# Fitting a nanobody to an archaeal DUF83 protein

One glutamate stands out on the target, a DUF83 domain-containing protein from Archaea. It sits on a strand beside a hydrophobic patch, where the starting nanobody meets it with both backbone hydrogen bonds and a salt bridge. Every structure and binding effect described here is a computational prediction, not a measurement.

Target sequence: MKREIISDIYDMIRKGIENYRAATDVVTKTDIYDIIEDTFNSLLKVEDDAISVEEVSRCLREAYFERKSPMERTQKQMLEVIIQRGILNTFAKPVRGEVSIESSDDNYGKNVKIRLVGTADRVEDDCVVMFRIVKELPEIPYAEHFMQMNAYLHIFNKEEGVIAYFDNDGNEVEFIVPKNEALYKETIRRVRILHTLLKNGVVPVVEPSNMCSTCPYNELCYYPSEDKERIGFWSRGRWSELRKQGSREEKVW

Starting binder: EVKLVESGGGLVQPGGSLRLSCAASGRISSLKSIGWYRQTPGKQRDLVAGIVRDRILIYGDSVKGRFTISRDNTKNTVYLQMNSLKPEDTAVYYCAASHRLLFFEGRIDYWGQGTQVTVSS

Predicted structure:
């Protein structure tokens, strides 16, 4: 297993290099950077009139900044994302899905439909599958991946999901994640909130959590908290109970 | 070790049906997934169907709606019911099992020896 995955990755990289060489006689360093940037932006593109599963599964303030004041990423950061997605796509069959969420416009009860969109790595007859490359294999699925998977389970009408994690050494763990209605209600609430705040140009409240350590906007996220009780979903205790529903007996060493 | 033995292959006319069986023996309690792959000569093995944790079913795109996988835990046997067979279903069918949840070729720990299915008029 470990050798077969590694061989597939090497073959994909080799073919990519060969195709690149065959496509042009002249490739400058600038041309490579433009290709990297265009590829990265294509992977992250979200339609202006939609909200993505990924956006609402992390911090809403991060999602707001990504739409309104996106930080520039280094070429290395962009390439890392491109490579990881390329590796995962060797065994993914991505499926785009969406659901329409009704929301009341705060202005005089006008109804608005919000499109929640996302792309699952595989949709099988009885499950949805997610693949993730991580620095450390978790004992239970990471919080954002629980929310992402639960959103996909509702979008594709499946009762269980499989999240497979891989580290840089080829080790892996897998989890079965059941459908969770309470978490989906929170996803819907977050879609409505983000939509409204983007429309009105209002920065979401802070959501301090362990996700902040990897957030690219932590320098912009200066917010002197008046009260810890005015914090977002990821800082509230109920999440830890929902995370424990992931299956630890499915871990394979 | 786990041992997988297939049976039920043969020759059938287009539109016909076959039922494949896979008997599993050995340390089967550690398996998390079991199912079927098929291979046409000169090509890679393709997923046909799998059972994950005895309840989650997956199917290859070309067999959806025509094939049904099932399991009899009292006999440690996995079945593949193949209906509406087409000439392109002609292949060697392998029983496969894994200690992992995801059932794709890079993760298969055990293979049977295969049984030939031929769909020809």

Numbering runs sequentially along each chain, without an antibody scheme, making that glutamate Glu174. The binder's CDR3 loop covers it, while CDR2 lies along the target's acidic Glu124, Asp125 and Asp126.

## Trial 1: Arg53 to Phe

This CDR2 replacement is predicted to be affinity-reducing. Arg53 rests against the target's Ile176 and forms a salt bridge with Glu250. Phe touches both and adds Val252, but cannot pair charges, and the binder's Leu101 loses contact with target Phe175. The new packing apparently fails to compensate, so Arg stays.

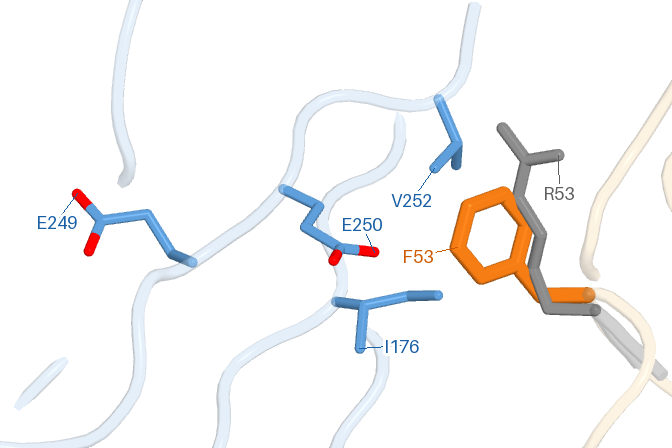
Arg53 to Phe near target Ile176, Glu250 and Val252, with the old side chain gray, the new one orange and target residues blue. Each close-up shows one of several predicted models, with close polar atoms joined by dashes; a bond that most other predictions lack is treated as absent in the text.

## Trial 2: Leu102 to Phe

If this CDR3 replacement goes ahead, the best design so far is expected to remain the better binder. Leu102 nestles against the target's Val129, Phe131 and Val162, and its backbone hydrogen-bonds to Glu174. Phe cannot be placed reliably, so crowding by the larger ring is only a possible explanation. Leu is kept.

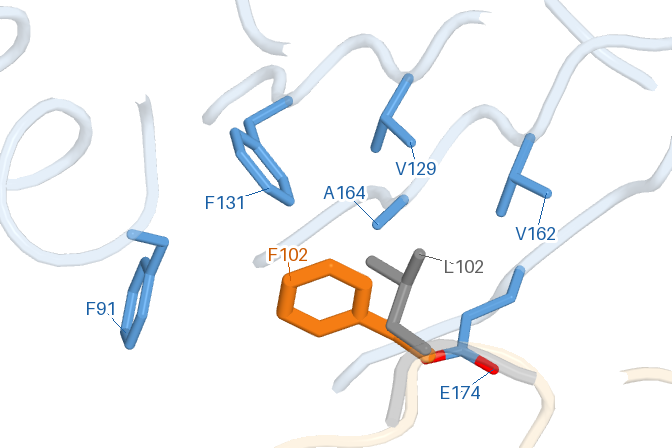
Leu102 to Phe beside target Val129, Phe131, Val162 and Glu174.

## Trial 3: Arg100 to Tyr

Computed for Arg100 to Tyr: much weaker binding to the target. This CDR3 arginine forms a salt bridge with target Glu172. Where Tyr would sit is uncertain, but a bulky, neutral ring plausibly suits this acidic spot less than a flexible, positive chain. The replacement is dropped.

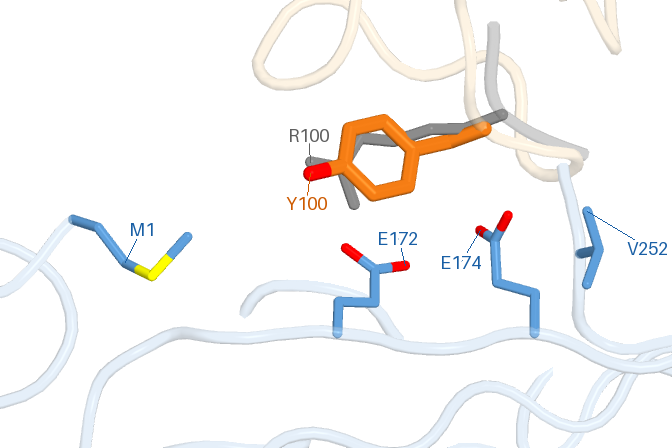
Arg100 to Tyr near target Glu172 and Glu174.

## Trial 4: Leu102 to His

If the binder is given His in place of Leu102, it will likely bind the target far worse. No dependable placement emerges for His. A polar ring would probably pay to shed its water against the target's greasy Val129, Phe131 and Val162, which Leu covers. Leu remains.

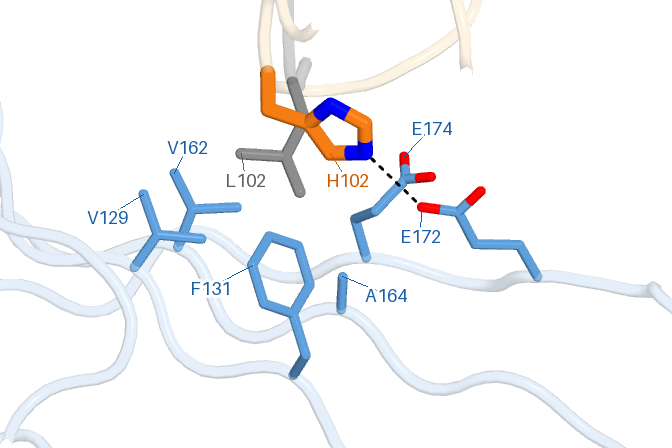
Leu102 to His among target Val129, Phe131, Val162 and Glu174.

## Trial 5: Arg100 to Lys

The prediction for Arg100 to Lys is affinity-enhancing. Lys keeps the positive charge and still lies against target Glu172, though without a salt bridge in this model. The binder's Phe104 and Arg107 also lose contact with target Phe91 and Phe166, respectively. These contacts do not explain the gain. Lys100 is carried forward.

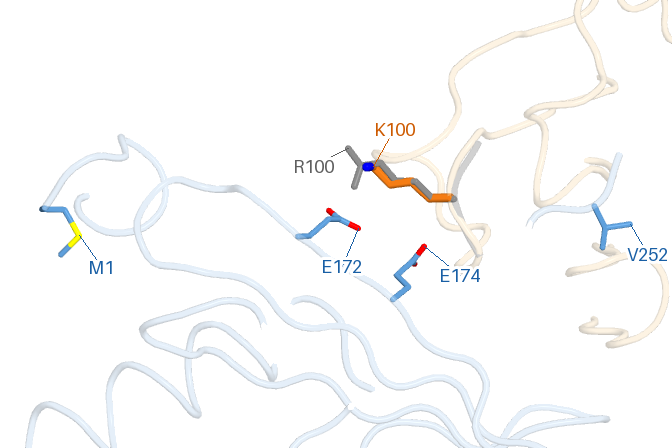
Arg100 to Lys near target Glu172 and Glu174.

## Trial 6: Tyr59 to His

With this CDR2 replacement, the best design so far is predicted to be outperformed as a binder. Tyr59 simply leans on target Asp125, whereas His hydrogen-bonds to it through both backbone and side chain. The compact ring seems to put a donor within easy reach of the carboxylate. His59 joins Lys100 in the design.

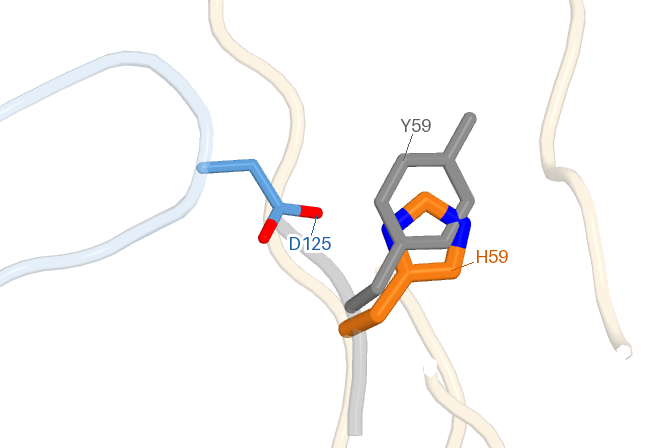
Tyr59 to His beside target Asp125.

## Trial 7: Leu57 to Asn

Computed for Leu57 to Asn: essentially unaltered binding. This CDR2 position keeps its backbone hydrogen bonds with target Asp126 but no longer packs against it, and the binder's Val78 loses touch with target Trp253. The main chain probably does the important work here, leaving the side chain some freedom. With no gain, Leu stays.

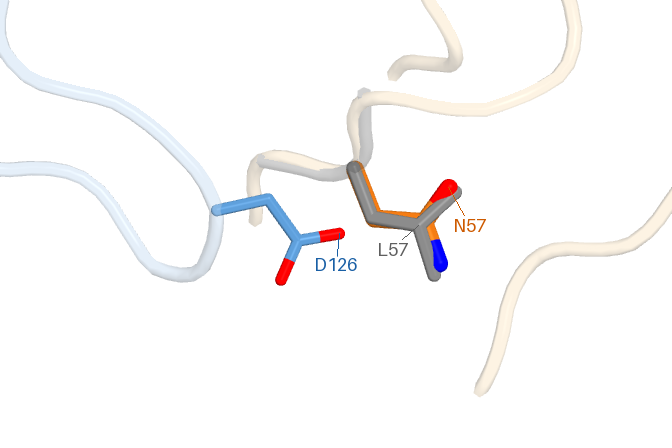
Leu57 to Asn beside target Asp126.

## Trial 8: Arg53 to Gln

Given Gln in place of Arg53, the binder will likely bind about as well as before. Gln preserves contact with target Ile176 and Glu250 but drops a hydrogen bond to the backbone of Lys251. A salt bridge from binder Lys100 to target Glu172, present in the model of the best design so far, also disappears. A long polar side chain appears sufficient, but Arg is retained.

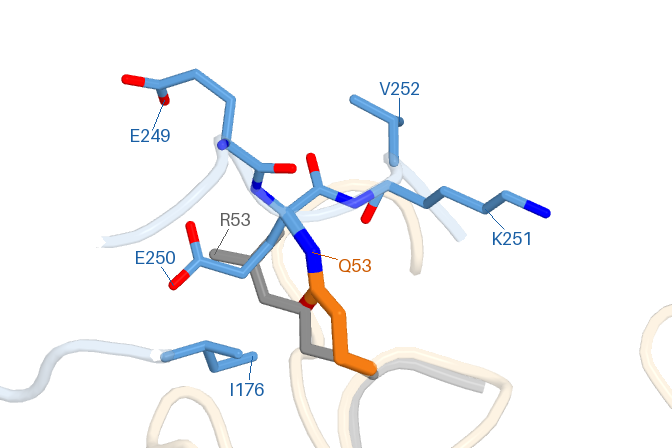
Arg53 to Gln near target Ile176, Glu250 and Lys251.

## Trial 9: His59 to Asn

This replacement is modelled as strongly affinity-reducing. Where His hydrogen-bonds to target Asp125, Asn only grazes it. The binder's Ile56 also comes away from target Asp126, Cys127 and Glu160. Asn can donate hydrogen bonds too, so the result suggests that reach and shape matter, perhaps for seating more of CDR2. His is kept.

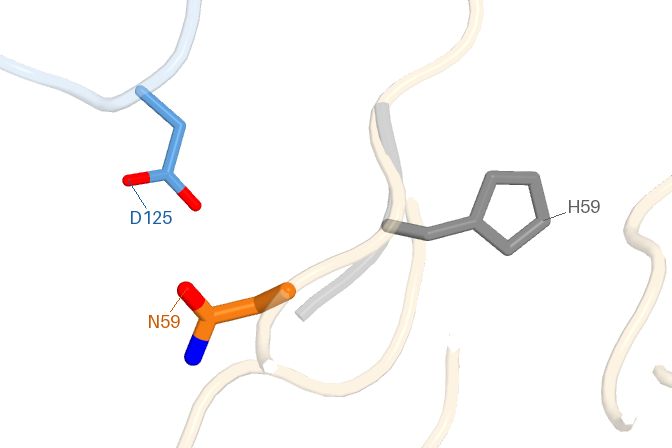
His59 to Asn beside target Asp125, with the old binder laid onto the new pose.

## Trial 10: Arg55 to Leu

If this CDR2 replacement goes ahead, the best design so far is expected to be roughly matched as a binder. Salt bridges to target Glu160 and Glu250 give way to packing on Asp126. Binder Leu57 loses its hydrogen bonds with Asp126, and binder Arg53 leaves target Ile176.

In exchange, Arg53 pairs with Glu160, and binder Leu31 forms a backbone hydrogen bond with target Val252. This rearrangement may offset the losses. Arg55 stays.

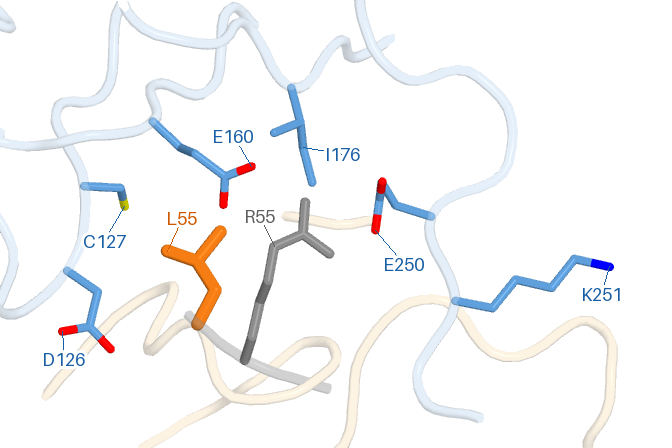
Arg55 to Leu near target Asp126, Glu160 and Glu250.

## Trial 11: Arg107 to Thr

Computed for Arg107 to Thr: far weaker binding. This CDR3 arginine forms salt bridges with target Glu172 and Glu174, while the short, neutral Thr makes no lasting contact. Binder Leu102 also loses its packing on target Val129 and Val162, suggesting that the charge pairing helps hold the loop over the hydrophobic patch. Arg remains.

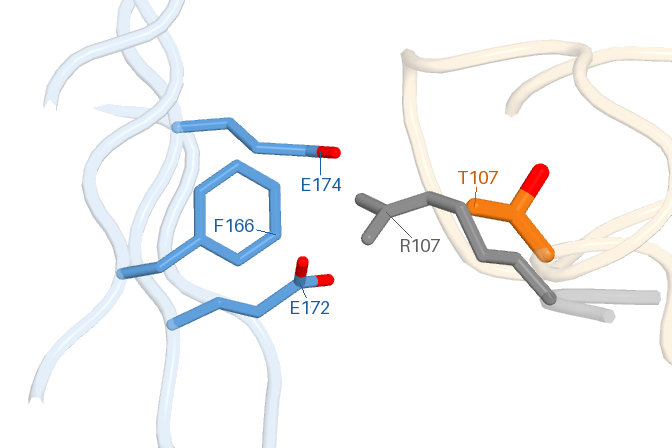
Arg107 to Thr near target Phe166, Glu172 and Glu174.

## Trial 12: Phe104 to Tyr

If the binder is given Tyr at this CDR3 position, it will likely bind the target better. In the best design so far, Phe104 touches target Phe91 and Phe131. Tyr keeps Phe131, trades Phe91 for Arg122 and Glu124, and hydrogen-bonds to Glu124. Elsewhere, binder Val78 loses contact with target Trp253.

A ring tipped with a hydroxyl seems well suited to this border between hydrophobic and charged surface. Tyr104 is carried forward.

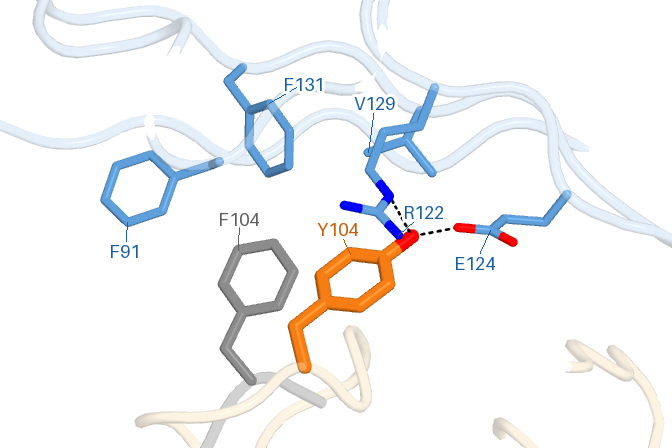
Phe104 to Tyr among target Phe91, Arg122, Glu124 and Phe131.

## Trial 13: Arg53 to Gln, alongside Tyr104

In the updated design, Arg53 to Gln is predicted to be about affinity-neutral. Gln stays against target Ile176 but gives up the salt bridge with Glu250. Charge therefore looks dispensable here, and the earlier penalty for Phe may instead reflect its rigid, nonpolar ring. Arg is again retained.

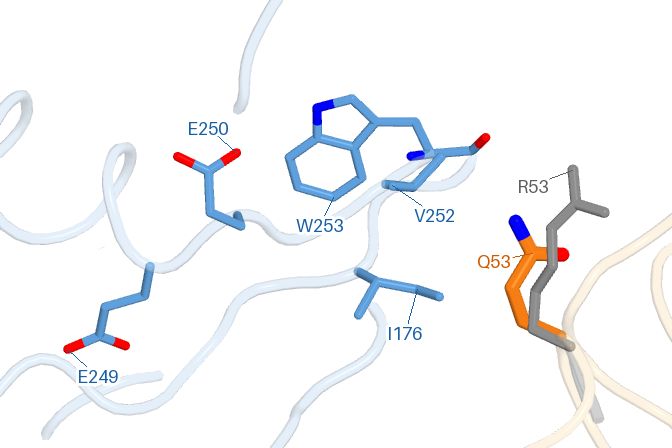
Arg53 to Gln near target Ile176, Glu250 and Trp253.

## Trial 14: Leu102 to Arg

If Leu102 becomes Arg, the best design so far is predicted to remain much the better binder. Arg has no trustworthy modelled position. Burying a charge where Leu meets target Val129, Phe131 and Val162 is probably costly, and Arg, like Phe and His, lacks Leu's compact aliphatic shape. Leu stays.

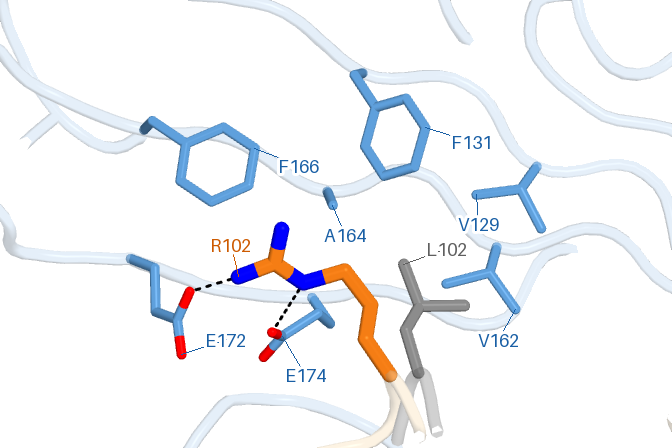
Leu102 to Arg among target Val129, Phe131, Val162 and Glu174.

## Trial 15: Tyr104 to Ser

Computed for Tyr104 to Ser: much weaker binding. Ser sustains neither the packing on target Arg122, Glu124 and Phe131 nor the hydrogen bond to Glu124. A hydroxyl apparently helps little without the ring that fills the space and carries it to its partner. Tyr is kept.

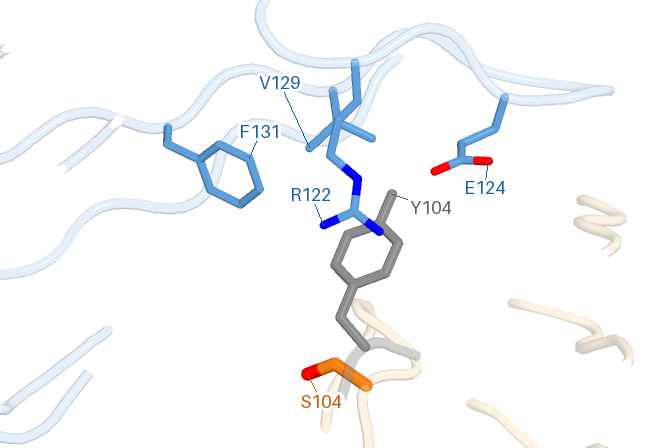
Tyr104 to Ser near target Arg122, Glu124 and Phe131.

## The resulting design

The best design overall comes from trial 12 and combines Arg100 to Lys, Tyr59 to His and Phe104 to Tyr. It is predicted to bind far better than the starting design, with moderate confidence in the modelled interface.

Final binder: EVKLVESGGGLVQPGGSLRLSCAASGRISSLKSIGWYRQTPGKQRDLVAGIVRDRILIHGDSVKGRFTISRDNTKNTVYLQMNSLKPEDTAVYYCAASHKLLFYEGRIDYWGQGTQVTVSS

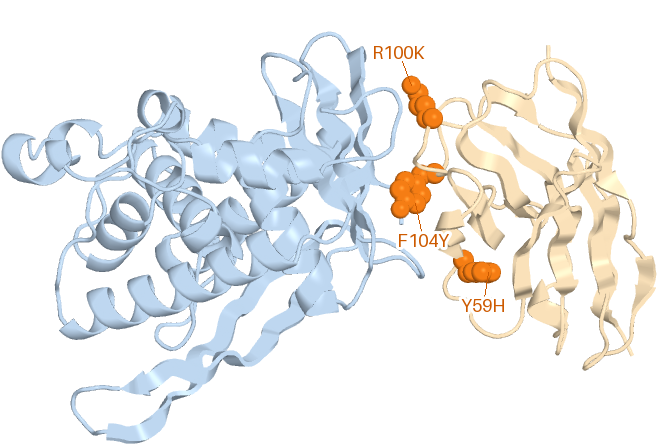
The whole final complex, with the target pale blue, the binder pale orange and side chains that differ from the start as orange spheres.

## What this target wants from a binder

The predictions favor a CDR3 with a hydrophobic center flanked by positive charges. Binder Leu102 covers target Val129, Phe131 and Val162, while its backbone and that of the untested Leu101 hydrogen-bond to Glu174. Binder Arg107 pairs with target Glu172 and Glu174, Lys is preferred at position 100, and Tyr104 spans target Phe131 and Glu124.

In CDR2, they favor His59 as a hydrogen-bond partner for target Asp125. Other binder positions are more forgiving, accepting Gln at 53, Leu at 55 or Asn at 57 individually, without benefit.

The predictions argue against Phe, His or Arg at 102, Phe at 53 and Tyr at 100. They also disfavor shortening the side chains that reach the target's carboxylates, as with Asn at 59, Ser at 104 or Thr at 107.